Tuning a minibinder against a Paenibacillus S-layer homology protein

The target is an S-layer homology domain-containing protein from Paenibacillus, and this sequence may represent one domain of it: MLVRAFDLRDDGTPLNWNDVKETDWHYTVIAAAKQAGLVQGTGKDRFEPNRPITRQEMAVMAAKALGAFTSTPAAANAESVLVRFKDREAIASYAAKAVAMLAQAGIVKGTGSGLFYPKGEGNRAQAAVIDWNIVQKKE

Its binding site combines a hydrophobic patch, formed largely by helices, with loops bearing aromatic, polar and charged side chains. The starting design is a minibinder of 77 residues: SEEEILRKAVEEELKKYGAELKYFKLTKEKDYIIVDLIFERDGESTRIVQKLPNKGLKNPLEEHEKKILQIVRVKLF

The two are predicted to dock like this:
């Protein structure tokens, strides 16, 4: 389990990040993601779990995790995959291939009205959990 | 009630993603709450069972709503 997989300090705390607490909903997953090399801190012994990021930034992180830890293929034609999203023109160019890869793999489905919401709200903790869940399923 | 407020917030978020809330139960314990919910999207069901702190919070309802929505959004990604 996570405790057995990590090098514990004398106080039994598996993380070095002082802003990630054992009572947080994401704690166990972030600890596992750190051990697996999926996430890194921001310096100053912090992870910044509540730092806001956008859905398209989370997609870029998830696509990188899939590429590094699984054999999920990139989309051969990102533009053709993204046609399913009515707001595809709002997807930043840096995120287009990532969103297409995730959509083709069935990982991102969008809203019921066909929107991806590239600037939709998320945070670093959610991104870490998404990355861990995706890699564990594809592994 | 806290359960009704949280259920409504979750229902509204699920609607944005074409999902429907099928079951929602809040259980209060001494130092934590347990949120147990089921939603469906595209014929697939998802269950979330989440324990959240209920001790030492300045605004428990606001904190619980924020956390459960974060968890739900991960599942809707």

Every structure and binding effect described here is a computational prediction, and none is measured.

At the start, binder F77 rests against target M58, A59, L102, I107, V108 and I130. Along the binder's second helix, V74 meets target Q126 and I130, K67 and I71 lie against target W25, and Q70 hydrogen bonds to target W25 and Q126. Elsewhere on the binder, Y17 contacts target T111, P53 contacts target T23, and E44 forms a salt bridge with target K109. All mutations are in the binder, and each variant is compared with the baseline, the best design so far.

What happens with R to E at position 41 and D to K at position 42? The variant is predicted to bind about as well, so the baseline stays. On the binder's second strand, R41 only grazes target K109 and G110, whereas E41 hydrogen bonds to the backbone of target G112. In the adjoining loop, D42 brushes target K109, while K42 bonds to the target backbone at K109, G110 and T111. These added contacts bring no net gain, perhaps because exposed polar groups bond just as well to water.

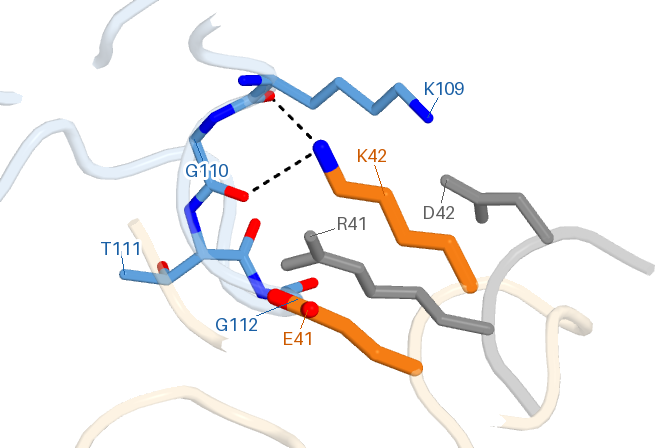
R to E at position 41 and D to K at position 42, with old side chains in gray, new ones in orange, and target K109, G110, T111 and G112 in blue. Throughout, dashed lines are the polar contacts of just the one model drawn; some don't hold up in repeat predictions, and the text doesn't count them.

How does V to L at position 74 fare? It is expected to reduce affinity sharply and is dropped. Binder V74 fits against target Q126 and I130, but with leucine the binder cannot be placed reliably. Both side chains are hydrophobic, so leucine's longer reach or different branching may be the problem.

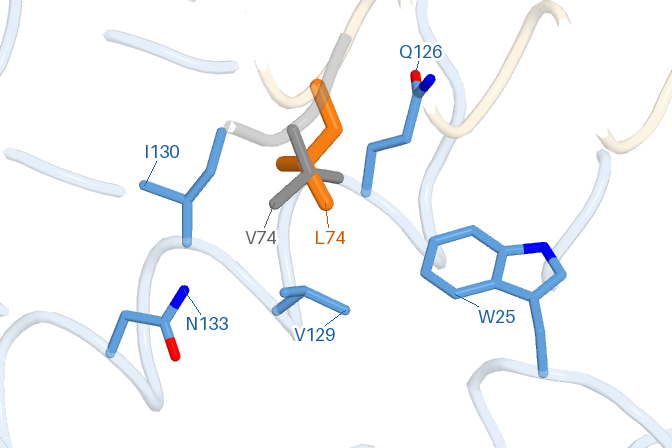
V to L at position 74, beside target W25, Q126, V129, I130 and N133.

What about I to T at position 71 with V to I at position 74? The pair is predicted to bind worse and is not kept. Binder I71 lies against target W25, which the smaller, more polar threonine hardly reaches. Binder I74 keeps valine's contacts and adds target V129. Either lost cover for the tryptophan or crowding at position 74 could be responsible.

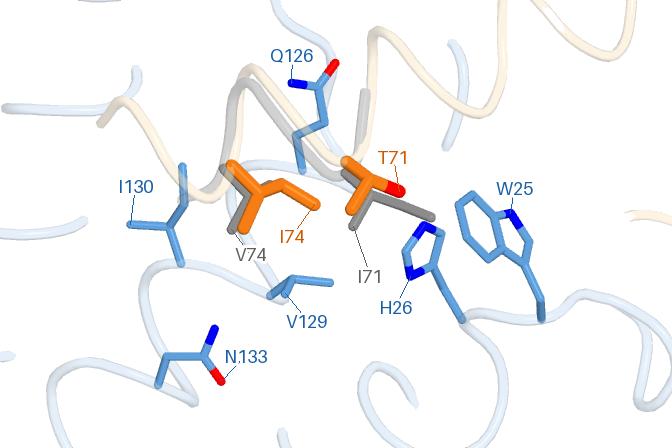
I to T at position 71 and V to I at position 74, near target W25, Q126, V129 and I130.

What follows from Y to H at position 17 and F to H at position 77? The combination is computed to be highly unfavorable and is discarded. Binder Y17 touches target T111 and binder F77 occupies the hydrophobic patch, but the variant has no trustworthy bound arrangement. Polar histidine plausibly suits that patch poorly, although the two mutations cannot be separated.

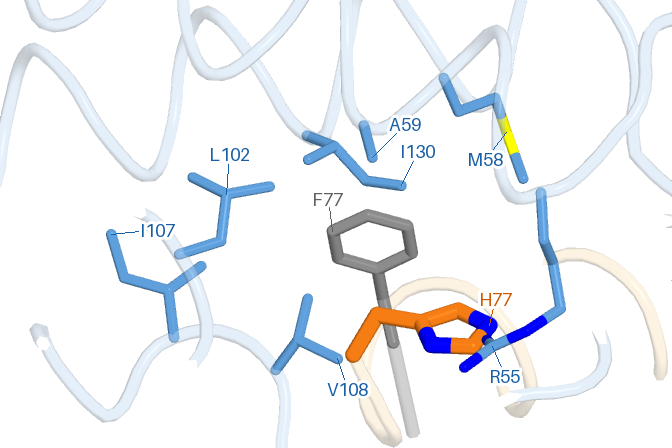
F to H at position 77, with the variant laid onto the earlier design's pose among target M58, A59, L102, I107, V108 and I130.

And F to A at position 77, on its own? This is expected to hurt greatly, so phenylalanine stays. Alanine offers only a methyl group where the ring spans target M58, L102, I130 and their neighbors, and no dependable complex emerges. This single mutation suggests that binder F77 anchors the interface.

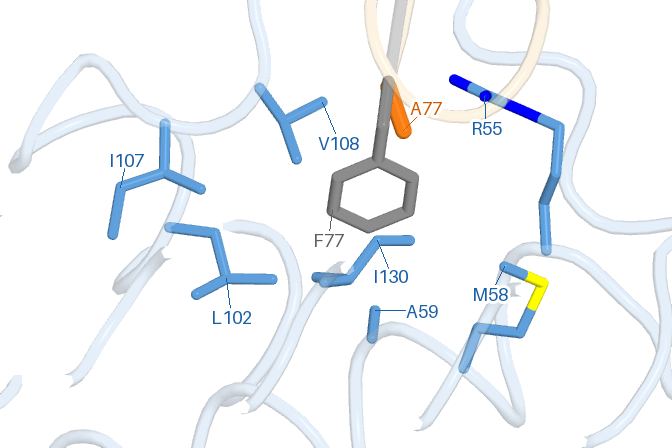
F to A at position 77, among target M58, A59, L102, I107, V108 and I130.

How do I to Y at position 71 and F to L at position 77 compare with the baseline? The variant is far inferior by the score and is set aside. The original residues meet target W25 and the hydrophobic patch, respectively, while the new placement is too uncertain to read. Leucine may underfill the patch, tyrosine may be too bulky beside the tryptophan, or both.

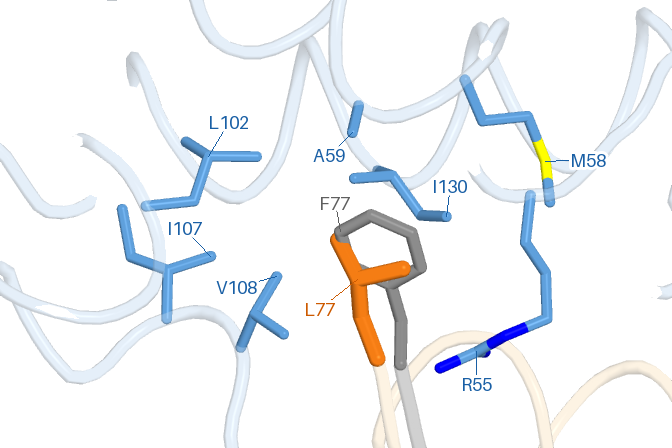
F to L at position 77, with target M58, A59, L102, I107, V108 and I130.

What does Y to W at position 17 do? It is expected to enhance affinity, and this variant becomes the baseline. From the binder's first helix, tyrosine rests on target T111, whereas tryptophan also reaches target R55, G110 and Y117. Binder F77 gains a backbone hydrogen bond with target R55 as well. The larger ring system probably helps by covering more of the target's loop and the arginine beside it.

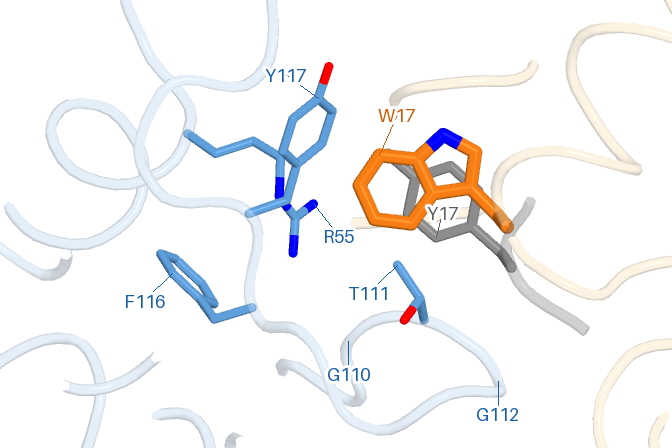
Y to W at position 17, near target R55, G110, T111 and Y117.

What comes of H to I at position 64 with I to Y at position 71? The variant is predicted to bind much worse and is rejected. In the binder's second helix, H64 has no lasting target contact and I71 leans on target W25. After the mutations, the binder's placement is unreliable. Tyrosine at position 71 has now appeared in two poor variants, which casts suspicion on it, though neither tests it alone.

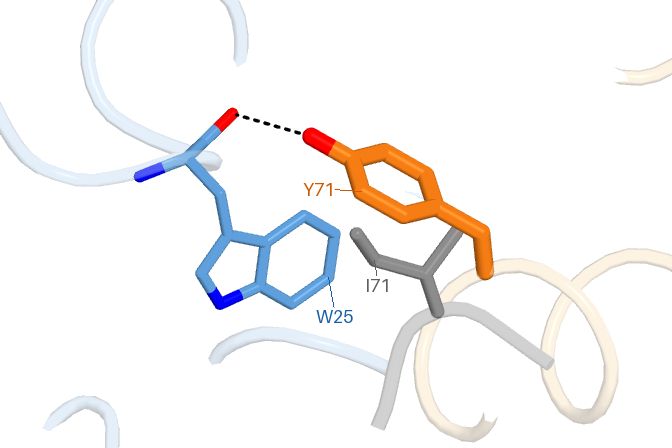
I to Y at position 71, beside target W25.

How does the design respond to Q to H at position 50 and P to Y at position 53? The pair is computed to be favorable, and both mutations join the baseline. On the binder's third strand, Q50 and P53 only skim target W25 and T23 in the preceding baseline. Now H50 settles against target W25 and Y53 against target T23. Flat rings may offer more packing surface, and replacing proline may also suit the strand, but the credit is shared.

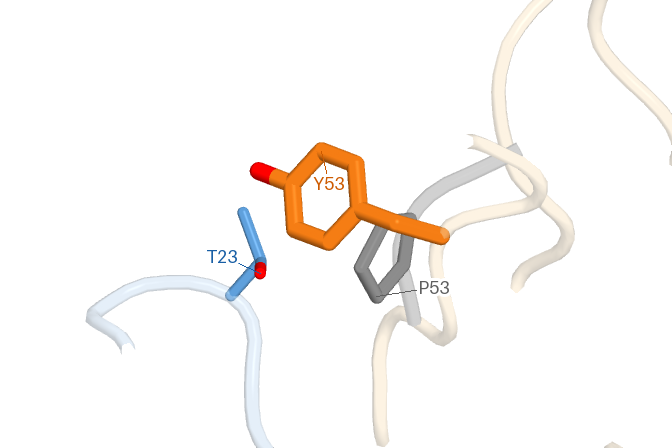
P to Y at position 53, beside target T23.

What is the effect of K to F at position 16 with K to N at position 67? The variant is superior by the score and becomes the baseline. In the binder's first helix, K16 already contacts target Y117. F16 keeps that contact, adds target T111, and forms a backbone-to-backbone hydrogen bond with target G112. Binder N67 lies against target W25, as the lysine does. The contacts suggest a closer fit around position 16, though neither mutation is isolated.

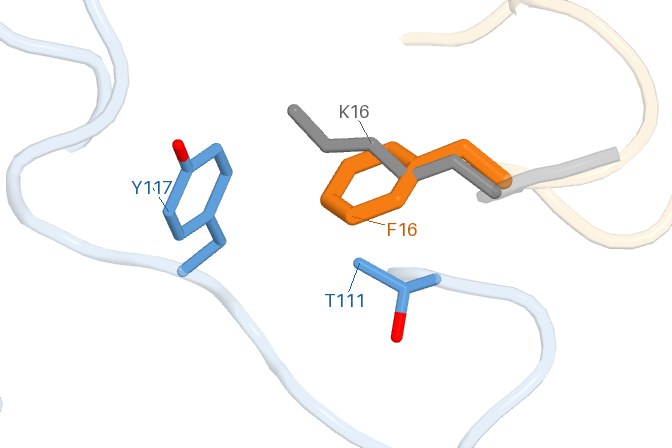
K to F at position 16, with target T111 and Y117.

What about K to V at position 28 and R to Q at position 73? Together they are expected to help, and both are carried forward. In the binder's second helix, R73 scarcely meets target Q126, while the shorter, neutral Q73 hydrogen bonds to it. Position 28, on the binder's first strand, has no persistent target contact either way. The new bond is a plausible cause, but valine's preference for strands could contribute too.

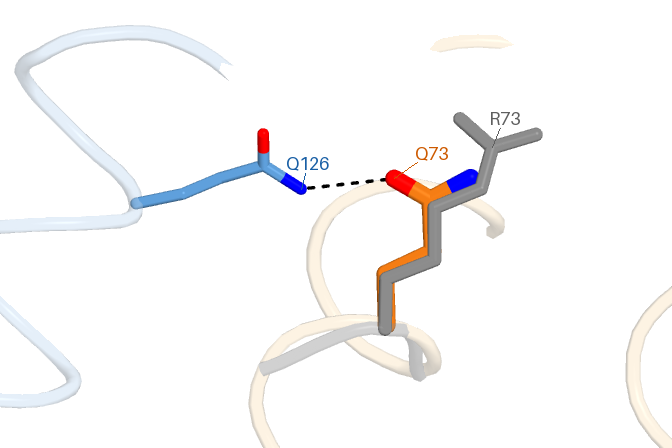
R to Q at position 73, beside target Q126.

Where do E to A at position 62 and H to Y at position 64 lead? Predicted binding is essentially unchanged, and neither is adopted. Both sit in the binder's second helix without engaging the target, before or after. A salt bridge appears between binder K55 and target D24, with no evident benefit.

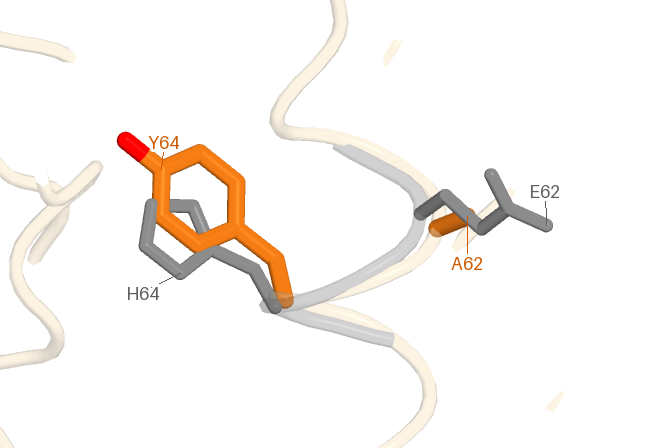
E to A at position 62 and H to Y at position 64, with no target residue close enough to draw.

How does L to V at position 57 turn out? It is computed to be neutral, leaving the baseline in place. Neither side chain in this binder loop holds a contact with the target. The salt bridge from binder K55 to target D24 appears again, still without an advantage.

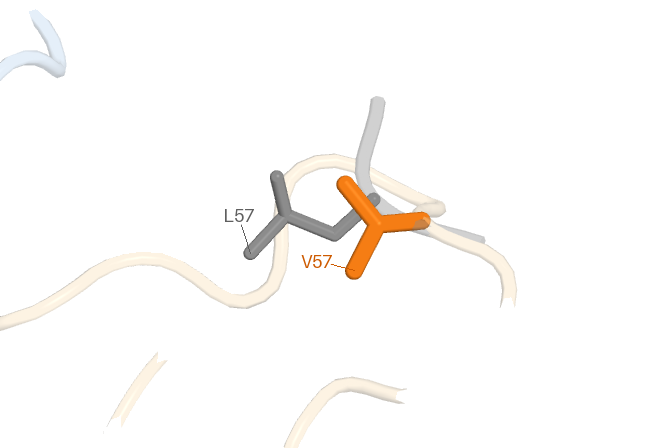
L to V at position 57, with no target residue in drawing range.

What happens with E to K at position 12 and E to K at position 65? The variant is about level by the score and is not retained. These charge reversals fall in the binder's first and second helices, where neither glutamate nor lysine has a regular partner on the target.

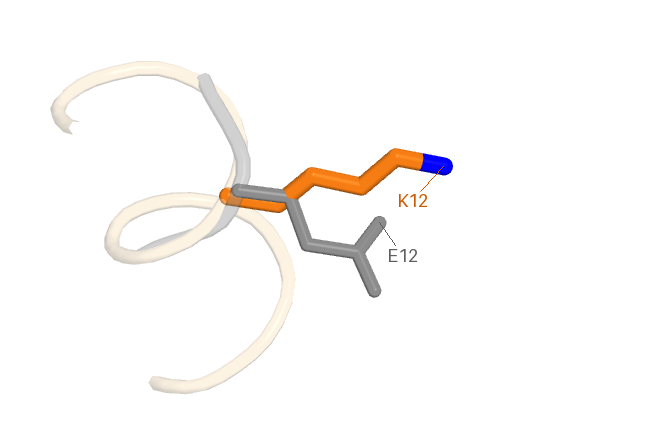
E to K at position 12, with no target residue near enough to show.

And E to K at position 65 alone? Again, little change in affinity is expected, and the baseline holds. The position stays out of the interface. Binder E44 regains its salt bridge with target K109, but that pairing seems to count for little.

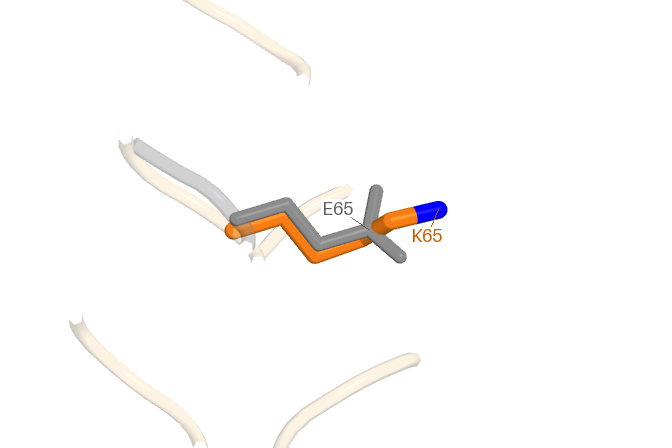
E to K at position 65, too far from the target for any of its residues to be drawn.

What does I to T at position 68 do? It is computed to be strongly unfavorable and is dropped. Binder I68 makes no sustained target contact, yet with threonine there is no reliable bound structure. Interface contacts do not explain this. Isoleucine may brace the second helix against the binder's own core, a role that a smaller, polar side chain would fill poorly.

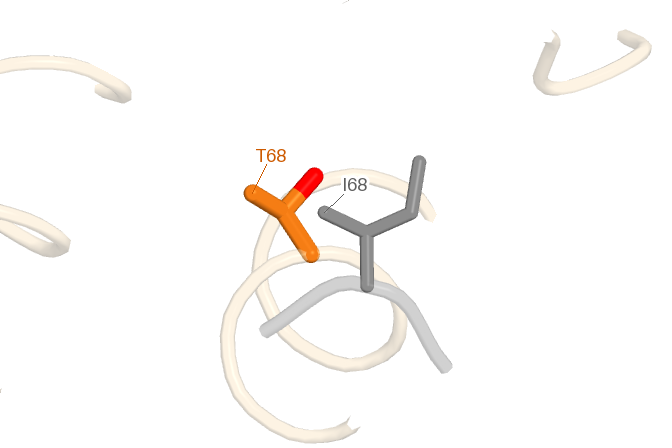
I to T at position 68, with no target residue close enough to appear.

How do L to M at position 52 and Q to L at position 73 fare? They are expected to reduce affinity greatly, so neither is kept. Leucine's side chain cannot make the hydrogen bond that binder Q73 forms with target Q126, and it only brushes that residue. On the binder's third strand, M52 loses the faint contact of L52 with target W25, and neighboring Y53 comes away from target T23. The damage could arise in either region.

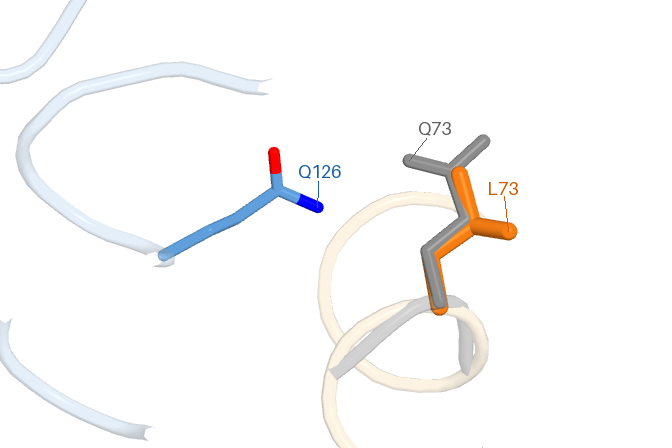
Q to L at position 73, beside target Q126.

What results from E to M at position 2 with S to P at position 45? The pair is expected neither to help nor to hurt, and the baseline stands. These positions, in the binder's first helix and third strand, have no stable target contacts in either form. Even proline, which often disrupts strands, appears tolerated here.

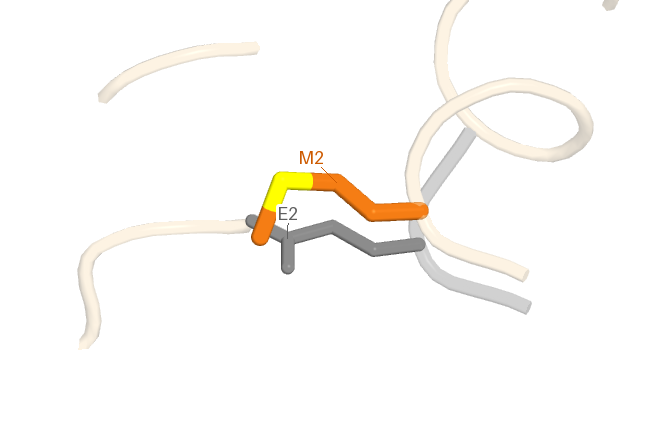
E to M at position 2, with no target residue near enough to draw.

What about F to Y at position 16 and W to L at position 17? This variant is predicted to bind worse and is not adopted. Binder Y16 keeps the contact with target T111 and the backbone bond with target G112, but loses target Y117. Binder L17 merely grazes target G110, T111 and G112, giving up tryptophan's broad packing. Binder F77 also trades target L102 for R55. Reduced aromatic coverage of the loop is a likely cause, though each mutation's share is unknown.

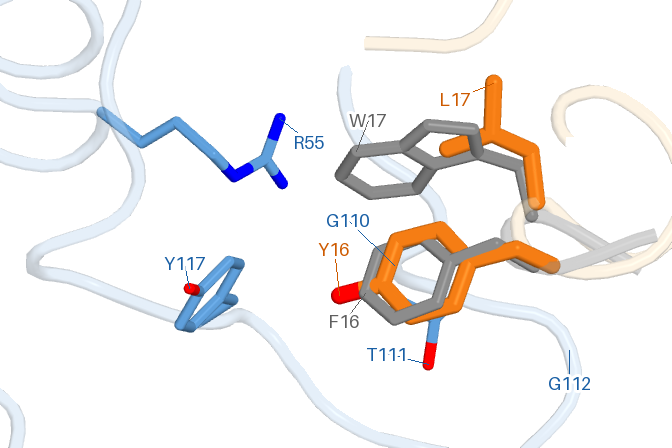
F to Y at position 16 and W to L at position 17, with target R55, G110, T111, G112 and Y117.

The best design overall carries the new residues F16, W17, V28, H50, Y53, N67 and Q73. It has a confidently modelled interface and is predicted to bind far better than the start. Its sequence is: SEEEILRKAVEEELKFWGAELKYFKLTVEKDYIIVDLIFERDGESTRIVHKLYNKGLKNPLEEHEKNILQIVQVKLF

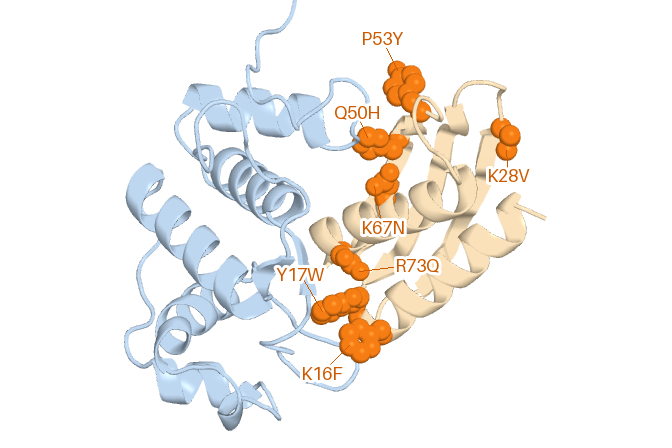
The whole final complex, with the target in pale blue, the binder in pale orange, and side chains that differ from the start as orange spheres.

Against this target, the predictions favor aromatic packing in two main places. Phenylalanine at binder position 77 covers the hydrophobic patch of target M58, A59, L102, V108 and I130. Tryptophan at binder position 17 spreads across target R55, G110, T111 and Y117, with binder F16 beside it. Of the gains, only the tryptophan is established by a single mutation.

Along the binder's second helix, the favored pattern is a compact valine at position 74 against target Q126, V129 and I130, with glutamines at positions 70 and 73 supplying hydrogen bonds around target Q126, although Q70 is never varied. Binder H50, N67, Q70 and I71 surround target W25, and binder Y53 covers target T23. Binder R41 and D42 meet target K109, but their charges can be reversed together with little predicted effect.

The predictions argue against alanine at binder position 77, leucine at 74, and threonine at 68, even though that position lies outside the interface. Paired mutations also warn, less conclusively, against histidine or leucine at 17 or 77, threonine or tyrosine at 71, and leucine at 73. Extra peripheral salt bridges and the charge reversals tried away from the site offer little computed benefit, so the priority is a close fit of aromatic and hydrophobic side chains, supported by well-placed hydrogen bonds.